The target is an ANTAR domain-containing protein from Mycolicibacterium hodleri: MAETPPHSNGMPHYSHDQVDAIVANRAAIEQAKGILMFVHAIDGVAAFHLLRSQSRTSRIKLRLLAEQFINDVSALTFDERLDLETACSHLLLTAHERVRRGPESYR

The starting binder is a nanobody, numbered sequentially along its chain: QVQLVESGGGLVQAGGSLRLSCAASGFTFSDYGMHWYRQAPGKEREWVAAISSSGSRTHYADSVKGRFTISRDNAKNTVYLQMNSLKPEDTAVYYCNVLAYPDDGDLGFYWGQGTQVTVSA

Predicted structure:
């Protein structure tokens, strides 16, 4: 039988594993925002909107796009880090091309 | 509103050269790095080159290193792509692109309409 949603009278209930997944999803998005805020001198609202816009345009889930962007930034060479603005704008624009596609990656 | 207008495309034989231009308006051009992308029929868009806001740093895809040169003239709000030793596989629509906060509008990625480059064997 299908499992009942984690909801009861009043507030929704989440298992320990579900809470860990929610926190992990938000962590990647907040880390990607922090990078964009620093590199492009923008606030968190603008950084989130930029990420969400790229997620919608590419049809890749926001969490997966954020994770890919973080991984790409982490792999920058010393020389690439000397021009973070161009490196990060390119990496964000093209990150969806590097996300492994599967049912979970689609919105 | 942001405008990016590419020009300079055309038909050229393999081994030939073309110089593309991208005229920019609607944002403070000298504040932003600029990029060239290309898209061949039936293929995904491919990054080609980038140049920092001052022009002091340039970056190239491996497929074009040594053949293509990106440059900019901040007084003319224009970015260029000099393409030498052209090959049939360079055939594509070429787009300039910027991540910018425009004078009027939202932070985002902006594209030109593209210019066609066709390299015959």
């Amino acid at each position: 039988m299908a499992e009942t949603p984690p909801h009861s009278n009043g507030m929704p209930h989440y298992s320990h594993d579900q809470v860990d997944a929610i926190v992990a999803n938000r962590a990647a998005i907040e880390q990607a925002k922090g990078i964009l805020m620093f590199v492009h001198a923008i606030d968190g609202v603008a950084a989130f909107h930029l990420l969400r816009s790229q997620s919608r345009t590419s049809r890749i889930k926001l969490r997966l796009l954020a994770e890919q962007f973080i991984n790409d930034v982490s792999a920058l060479t010393f020389d690439e880090r000397l021009d973070l603005e161009t490196a990060c704008s390119h990496l964000l624009l093209t990150a969806h091309e590097r996300v492994r596609r599967g049912p979970e990656s689609y919105r | 509103q942001v405008q990016l207008v590419e020009s300079g495309g055309g038909l050229v034989q393999a081994g030939g050269s073309l110089r593309l231009s991208c005229a920019a308006s609607g944002f403070t051009f000298s504040d932003y790095g600029m990029h060239w992308y290309r898209q061949a029929p039936g293929k995904e868009r491919e990054w080609v080159a980038a140049i920092s806001s001052s022009g002091s740093r340039t970056h190239y895809a491996d497929s074009v290193k040594g053949r293509f040169t990106i440059s900019r003239d901040n007084a003319k709000n224009t970015v260029y792509l000099q393409m030498n030793s052209l090959k049939p596989e360079d055939t594509a629509v070429y787009y300039c692109n910027v991540l910018a906060y425009p004078d009027d509008g939202d932070l985002g990625f902006y594209w030109g309409q593209g210019t066609q480059v066709t390299v015959s064997a």

The site is mostly helical. The binder's CDR3 loop lies against the target's His40, Ile42, Leu50, Gln54, Ser89, Leu92 and Leu93. CDR1, CDR2 and nearby framework residues meet the target's stretch from Leu82 to Glu97.

All structures and binding outcomes here are predictions from modelled complexes, not measurements. Each trial mutates the template, meaning the best binder so far.

## Trial 1: positions 32, 99 and 109

Does changing tyrosine 32 to tryptophan, leucine 99 to isoleucine and phenylalanine 109 to tyrosine reduce affinity? Yes, predicted affinity falls sharply.

In the template, Tyr32 grazes the target's Glu85, Leu99 rests on its His40, Leu50 and Ser89, and Phe109 sits among its Leu50, Gln54, Ser89, Leu92 and Leu93. The variant has no reliable pose. Altered branching or an added hydroxyl could disturb this largely nonpolar patch, but the effects cannot be separated.

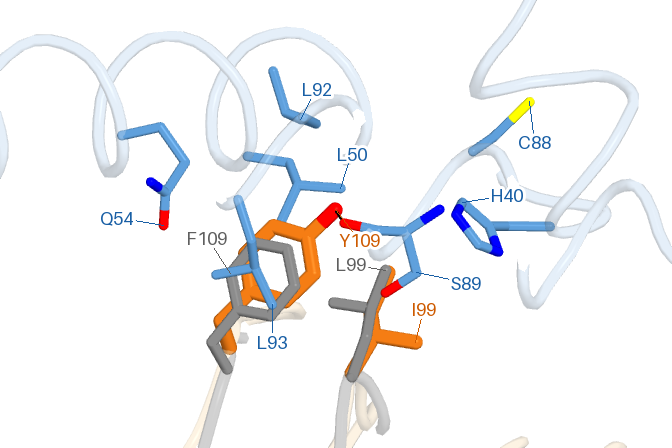
Phenylalanine 109 to tyrosine and leucine 99 to isoleucine near the target's His40, Leu50 and Leu93, with old side chains gray, new ones orange and target residues blue. The close-ups each come from a single predicted structure, whose polar contacts are dashed; only those that persist from model to model count as bonds in the text.

## Trial 2: positions 107 and 108

Would you expect leucine 107 to phenylalanine, with glycine 108 to tyrosine, to help the binder engage? Yes, it is predicted to help, and this becomes the template.

Leu107 reaches only the target's Ile42, whereas Phe107 also covers His40 and Leu50. Gly108 hardly meets the target, while Tyr108 lies against its His49, Leu50 and Ser53. Together the rings probably bury more surface.

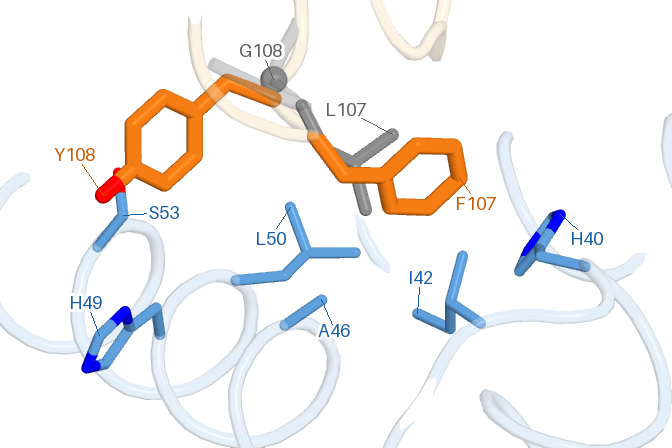
Leucine 107 to phenylalanine and glycine 108 to tyrosine beside the target's His40, Ile42, His49, Leu50 and Ser53.

## Trial 3: positions 50, 97 and 109

Judge the variant with alanine 50 to histidine, asparagine 97 to phenylalanine and phenylalanine 109 to glutamine: does binding drop? Yes, predicted binding drops steeply.

Ala50 and Asn97 only brush the target's Thr86 and Leu93, respectively. Bulky replacements may crowd the interface, while glutamine puts a polar amide among the target's leucines. No dependable pose emerges to distinguish these possibilities.

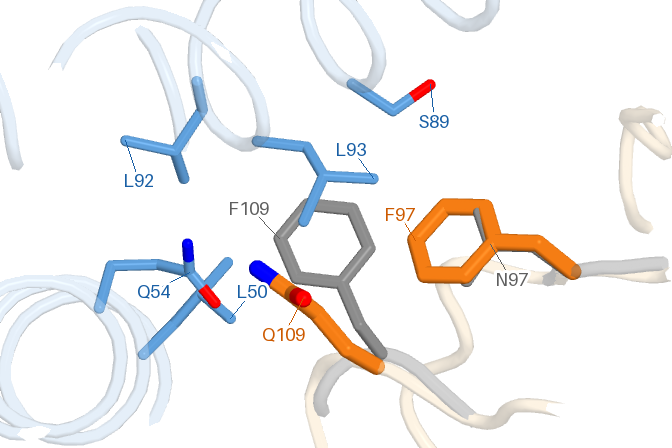
Phenylalanine 109 to glutamine and asparagine 97 to phenylalanine, laid onto the template's pose near the target's Leu50, Leu92 and Leu93.

## Trial 4: positions 33, 101 and 109

Does combining glycine 33 to arginine, tyrosine 101 to leucine and phenylalanine 109 to leucine compromise binding? Yes, severely, according to the prediction.

In the template, Gly33 lies close enough to the target's Glu85 for a backbone contact, and Tyr101 leans on its Ile42. Arginine may not fit despite its complementary charge, and both leucines replace rings. The variant's placement is too uncertain to assign a cause.

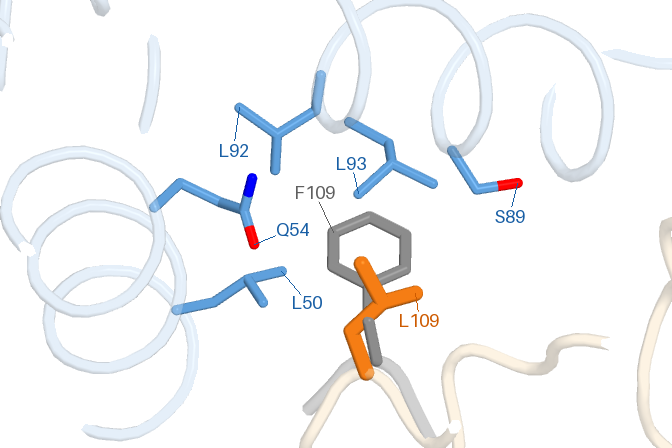
Phenylalanine 109 to leucine, laid onto the template's pose among the target's Leu50, Gln54, Ser89, Leu92 and Leu93.

## Trial 5: position 52

How would you characterise the impact of serine 52 to asparagine on the bound state? The modelled bound state is stabilised, and the template takes on Asn52.

Both residues merely skim the target's Asp83 and Thr86, and the binder's Tyr108 loses its contact with the target's His49. The contacts do not explain this gain.

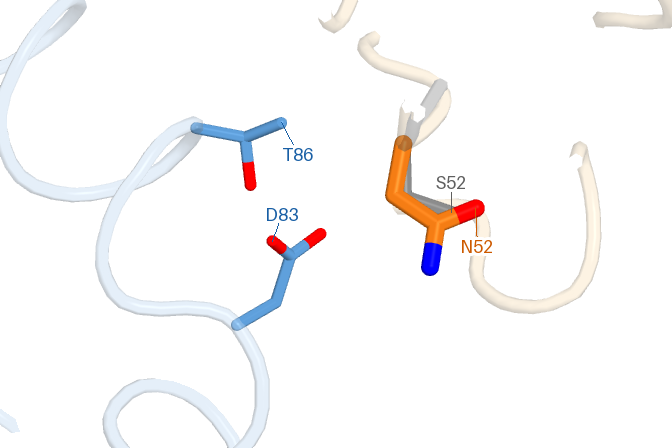
Serine 52 to asparagine near the target's Asp83 and Thr86.

## Trial 6: positions 31, 33 and 34

Does changing aspartate 31 to isoleucine, glycine 33 to alanine and methionine 34 to threonine leave binding unchanged? No, predicted binding goes up, and all three are kept.

Gly33 by now only grazes the target's Glu85 and Thr86, whereas Ala33 hydrogen-bonds to Glu85 through its backbone and nestles against Thr86. Ile31 brushes Glu85 and removes a negative charge nearby. Neither residue at 34 makes lasting contact.

The binder's His35 also gains a hydrogen bond to the backbone of the target's Thr86, while Tyr37 and Tyr101 settle against the target's His90 and Ala46, respectively. The mutations may jointly seat CDR1 better.

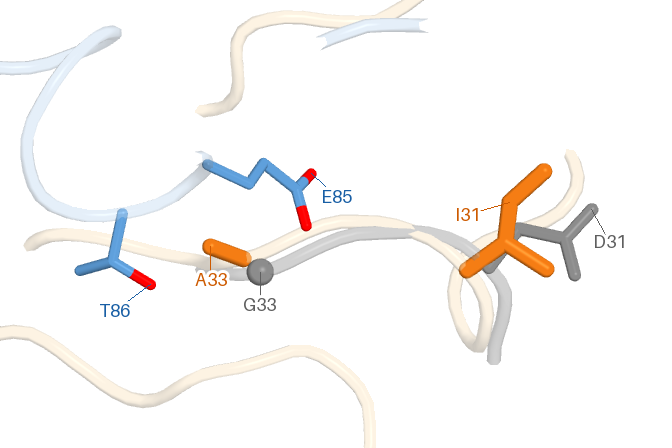
Glycine 33 to alanine and aspartate 31 to isoleucine beside the target's Glu85 and Thr86.

## Trial 7: positions 51 and 107

Does isoleucine 51 to tryptophan, with phenylalanine 107 to proline, reduce affinity? Yes, predicted affinity decreases.

Position 51 scarcely reaches the target's Thr86 either way. Phe107 spans the target's His40, Ile42, Ala46 and Leu50, but proline keeps only Ala46 and Leu50. That lost coverage may outweigh gains elsewhere, including a salt bridge from the binder's Arg45 to the target's Glu97.

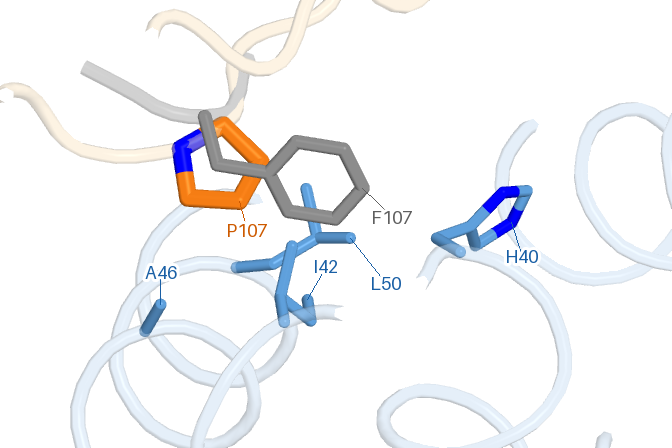
Phenylalanine 107 to proline near the target's His40, Ile42, Ala46 and Leu50.

## Trial 8: position 109

Would you expect phenylalanine 109 to isoleucine to help engagement? No, it is predicted to hinder it greatly.

Isoleucine still meets the target's Leu50, Gln54 and Leu93 but loses Ser89 and Leu92. This lone mutation suggests that being hydrophobic is insufficient here: the ring's reach and shape seem to matter.

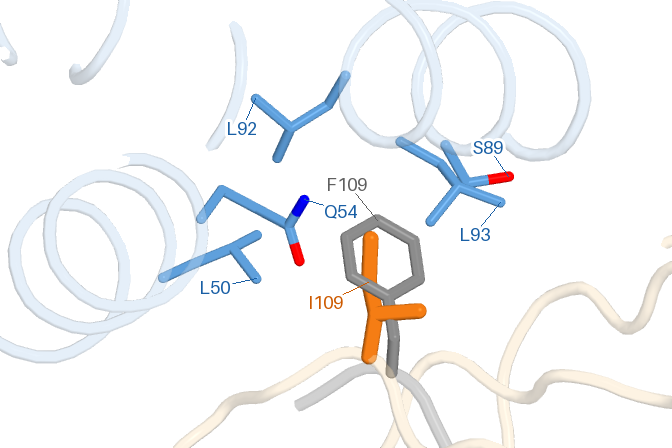
Phenylalanine 109 to isoleucine among the target's Leu50, Gln54, Ser89, Leu92 and Leu93.

## Trial 9: position 35

Judge the histidine 35 to threonine variant: does binding drop? Yes, it drops in the prediction.

His35 hydrogen-bonds to the target's Ser89 and Thr86 backbone and presses against Thr86 and His90. Threonine, though polar, is apparently too short and holds none of these contacts. The binder's neighbouring Ala33 and Tyr37 also lose packing.

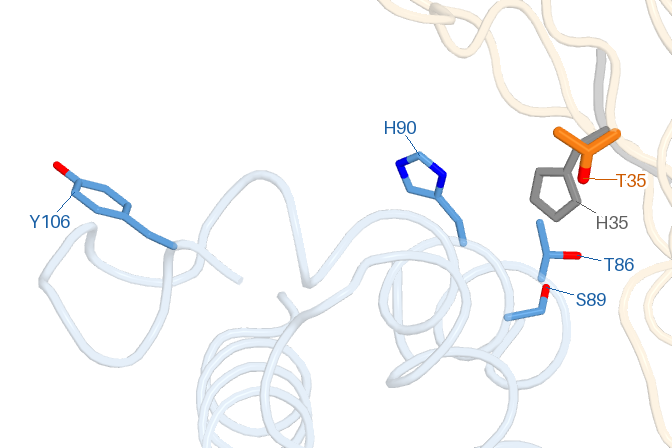
Histidine 35 to threonine facing the target's Thr86, Ser89 and His90.

## Trial 10: positions 31, 51 and 108

Does combining isoleucine 31 to leucine, isoleucine 51 to tryptophan and tyrosine 108 to glutamate compromise binding? No, it is a predicted improvement and becomes the template.

Tyr108 rests on the target's Ser53, whereas Glu108 hydrogen-bonds to it, a natural pairing of carboxylate and hydroxyl. Leu31 loses a faint contact with the target's Glu85, and Trp51 remains peripheral. The binder's Ala33, Ala50 and Asn52 gain packing on the target's Glu85, Thr86 and Asp83, respectively.

Credit cannot be divided, but the tolerance of Trp51 here points toward proline as the problem in trial 7.

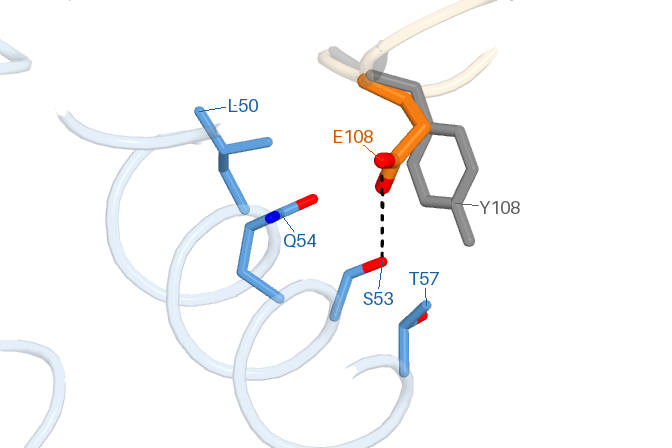
Tyrosine 108 to glutamate near the target's Leu50, Ser53 and Gln54.

## Trial 11: position 107

How would you characterise the impact of phenylalanine 107 to tyrosine? The modelled bound state is essentially unaltered, so Phe107 stays.

Tyrosine covers the same target residues and adds a backbone hydrogen bond to the target's His49, while the binder's Ala33 and Tyr101 lose some packing. Either ring seems to suit this surface.

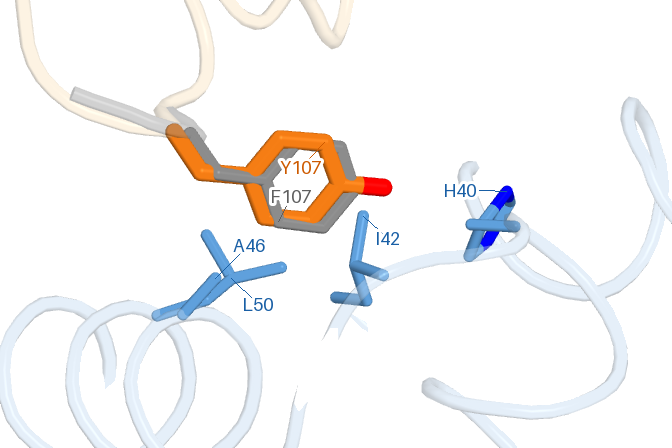
Phenylalanine 107 to tyrosine against the target's His40, Ile42, Ala46 and Leu50.

## Trial 12: position 101

Does tyrosine 101 to isoleucine leave binding unchanged? No, predicted binding goes down.

Tyr101 lies on the target's Ile42 and Ala46, which the shorter isoleucine seems unable to reach. The binder's Ala33 and His35 also lose hydrogen bonds. New contacts from its Arg57 to the target's Glu80 and Arg81 apparently do not compensate.

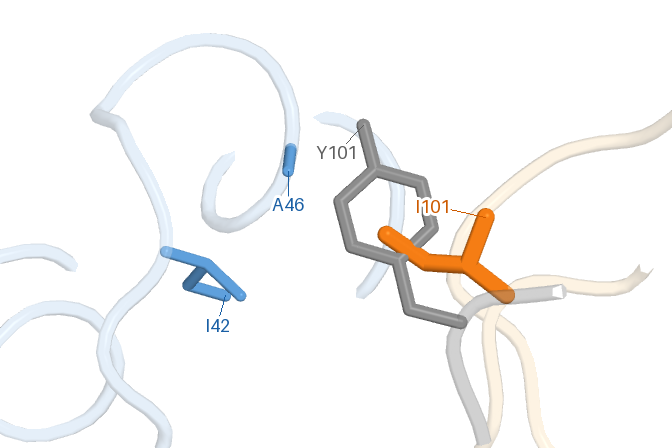
Tyrosine 101 to isoleucine beside the target's Ile42 and Ala46.

## Trial 13: positions 50 and 109

Does alanine 50 to glycine, with phenylalanine 109 to asparagine, reduce affinity? Yes, predicted affinity decreases dramatically.

Glycine gives up Ala50's contact with the target's Thr86. Small, polar Asn109 only skims the patch that phenylalanine fills. Both changes remove nonpolar packing, and CDR1 loses hydrogen bonds too, although the binder's Asp106 gains one to the target's His49.

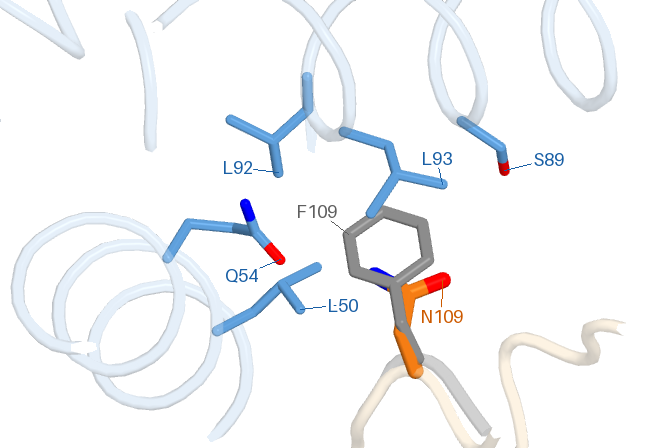
Phenylalanine 109 to asparagine near the target's Leu50, Gln54 and Leu93.

## Trial 14: position 109

Would you expect phenylalanine 109 to leucine, on its own, to help engagement? No, the prediction is much weaker engagement.

Leucine retains the target's Gln54 and Leu93 but loses Leu50, Ser89 and Leu92. The binder's Ala33, Ala50 and His59 lose contacts as well, suggesting that the ring helps position the whole nanobody.

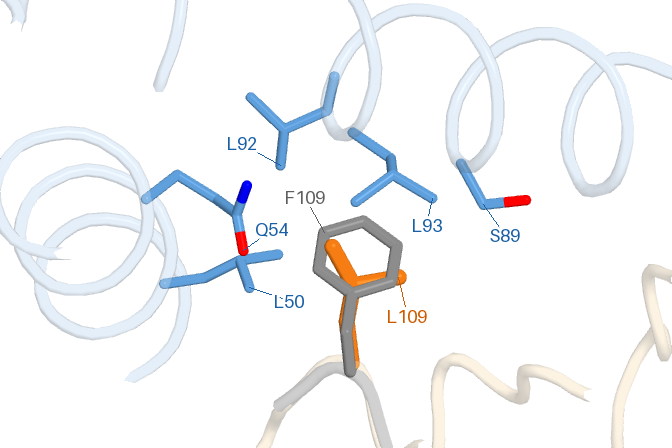
Phenylalanine 109 to leucine among the target's Leu50, Gln54, Ser89, Leu92 and Leu93.

## Trial 15: positions 52, 99 and 107

Judge the variant with asparagine 52 to leucine, leucine 99 to threonine and phenylalanine 107 to glycine: does binding drop? Yes, predicted binding plunges.

No trustworthy pose remains. Shrinking Leu99 and Phe107 probably uncovers the target's His40 and Leu50, which both normally touch. Leucine may also be a poor substitute for Asn52 beside the target's acidic Asp83 and Glu85.

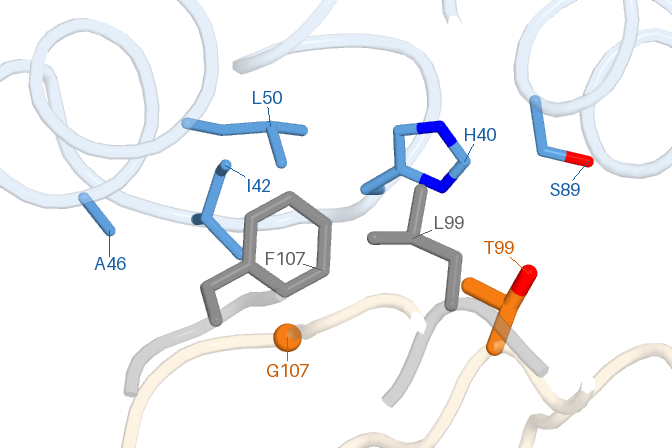
Phenylalanine 107 to glycine and leucine 99 to threonine, laid onto the template's pose near the target's His40, Ile42 and Leu50.

## Trial 16: positions 33 and 109

Does alanine 33 to lysine, with phenylalanine 109 to alanine, compromise binding? Yes, the predicted loss is large.

Lysine may crowd the spot where Ala33 meets the target's Glu85 and Thr86, and Ala109 would leave the leucine-lined patch nearly empty. The complex cannot be placed with confidence, and losing the ring could alone account for the result.

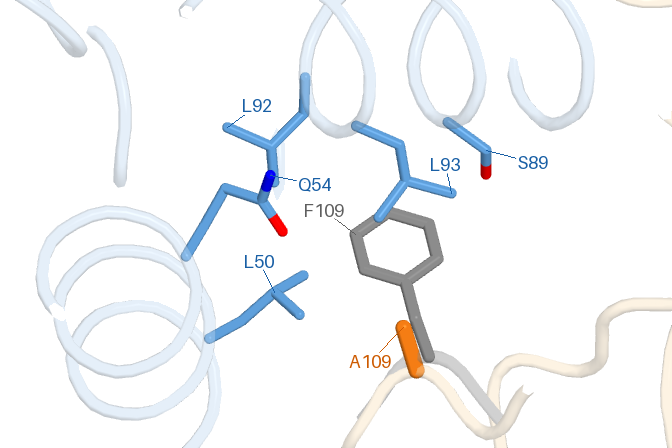
Phenylalanine 109 to alanine near the target's Leu50, Ser89, Leu92 and Leu93.

## Trial 17: positions 57, 107 and 108

How would you characterise the impact of arginine 57 to isoleucine, phenylalanine 107 to leucine and glutamate 108 to glycine? The modelled bound state is strongly destabilised.

Ile57 loses the target's Leu82 and offers no positive charge beside Asp83. Leu107 misses the target's His40, and Gly108 gives up the hydrogen bond to its Ser53. Other CDR2 contacts also vanish, so the losses probably accumulate.

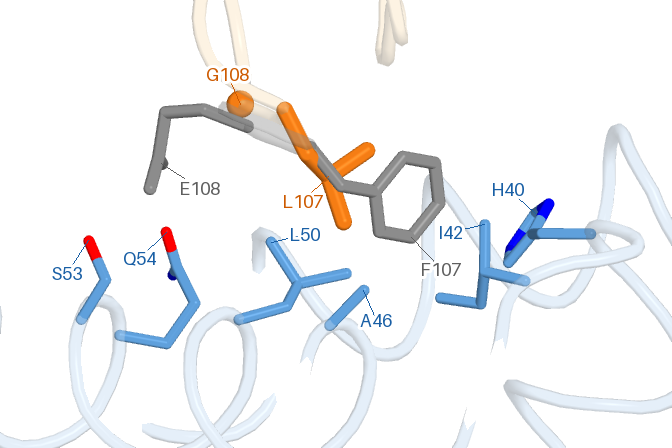
Phenylalanine 107 to leucine and glutamate 108 to glycine near the target's His40, Leu50 and Ser53.

## Trial 18: positions 57, 99 and 108

Does changing arginine 57 to lysine, leucine 99 to asparagine and glutamate 108 to glutamine leave binding unchanged? No, predicted binding goes far down.

Lys57 preserves arginine's contacts, and Gln108 hydrogen-bonds to the target's His49 as well as Ser53. Asn99 trades leucine's packing for a hydrogen bond to the target's Ser89, while the binder's His35 loses its own bond to that serine. Lost nonpolar packing is a plausible cause, though it is not isolated.

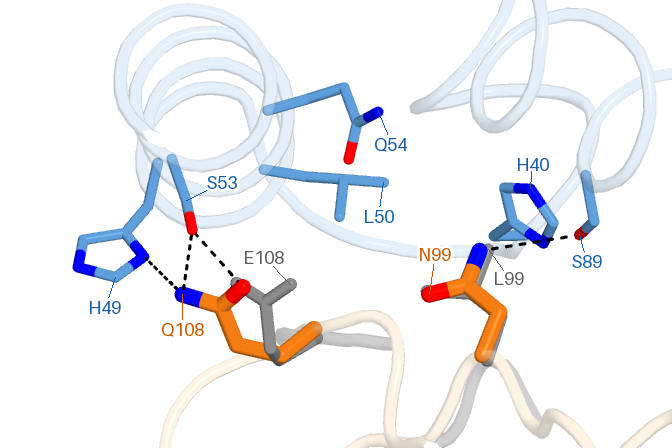
Leucine 99 to asparagine and glutamate 108 to glutamine near the target's His40, His49, Leu50, Ser53 and Ser89.

## What the predictions favor

The best design comes from trial 10 and carries Leu31, Ala33, Thr34, Trp51, Asn52, Phe107 and Glu108. It has a confidently modelled interface and is predicted to bind far better than the start.

Its sequence is: QVQLVESGGGLVQAGGSLRLSCAASGFTFSLYATHWYRQAPGKEREWVAAWNSSGSRTHYADSVKGRFTISRDNAKNTVYLQMNSLKPEDTAVYYCNVLAYPDDGDFEFYWGQGTQVTVSA

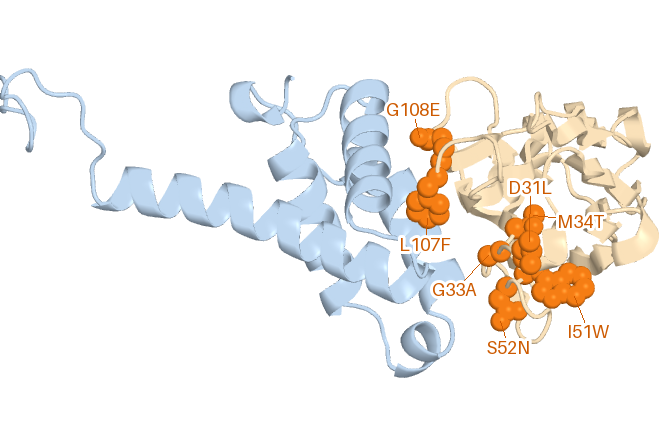
The final complex, with the target pale blue, the binder pale orange and side chains that differ from the start shown as orange spheres.

The predictions favor a broad hydrophobic CDR3 surface around the target's Leu50. Phe109 is the clearest requirement, since even isoleucine or leucine alone costs heavily. Position 107 accepts phenylalanine or tyrosine, and Tyr101 does better than isoleucine over the target's Ile42 and Ala46. Leu99 appears worth keeping, although it is only ever changed alongside other residues.

Along the target's Asp83 to His90, the models favor His35 for hydrogen bonding and polar Asn52 at the edge. Small Ala33 and Ala50, long and basic Arg57, and Glu108 facing the target's Ser53 also fit, on less direct evidence.

The predictions argue against shrinking the CDR3 rings, shortening His35 or trading nonpolar packing for an extra hydrogen bond, and more tentatively against bulky residues at binder positions 33 and 50.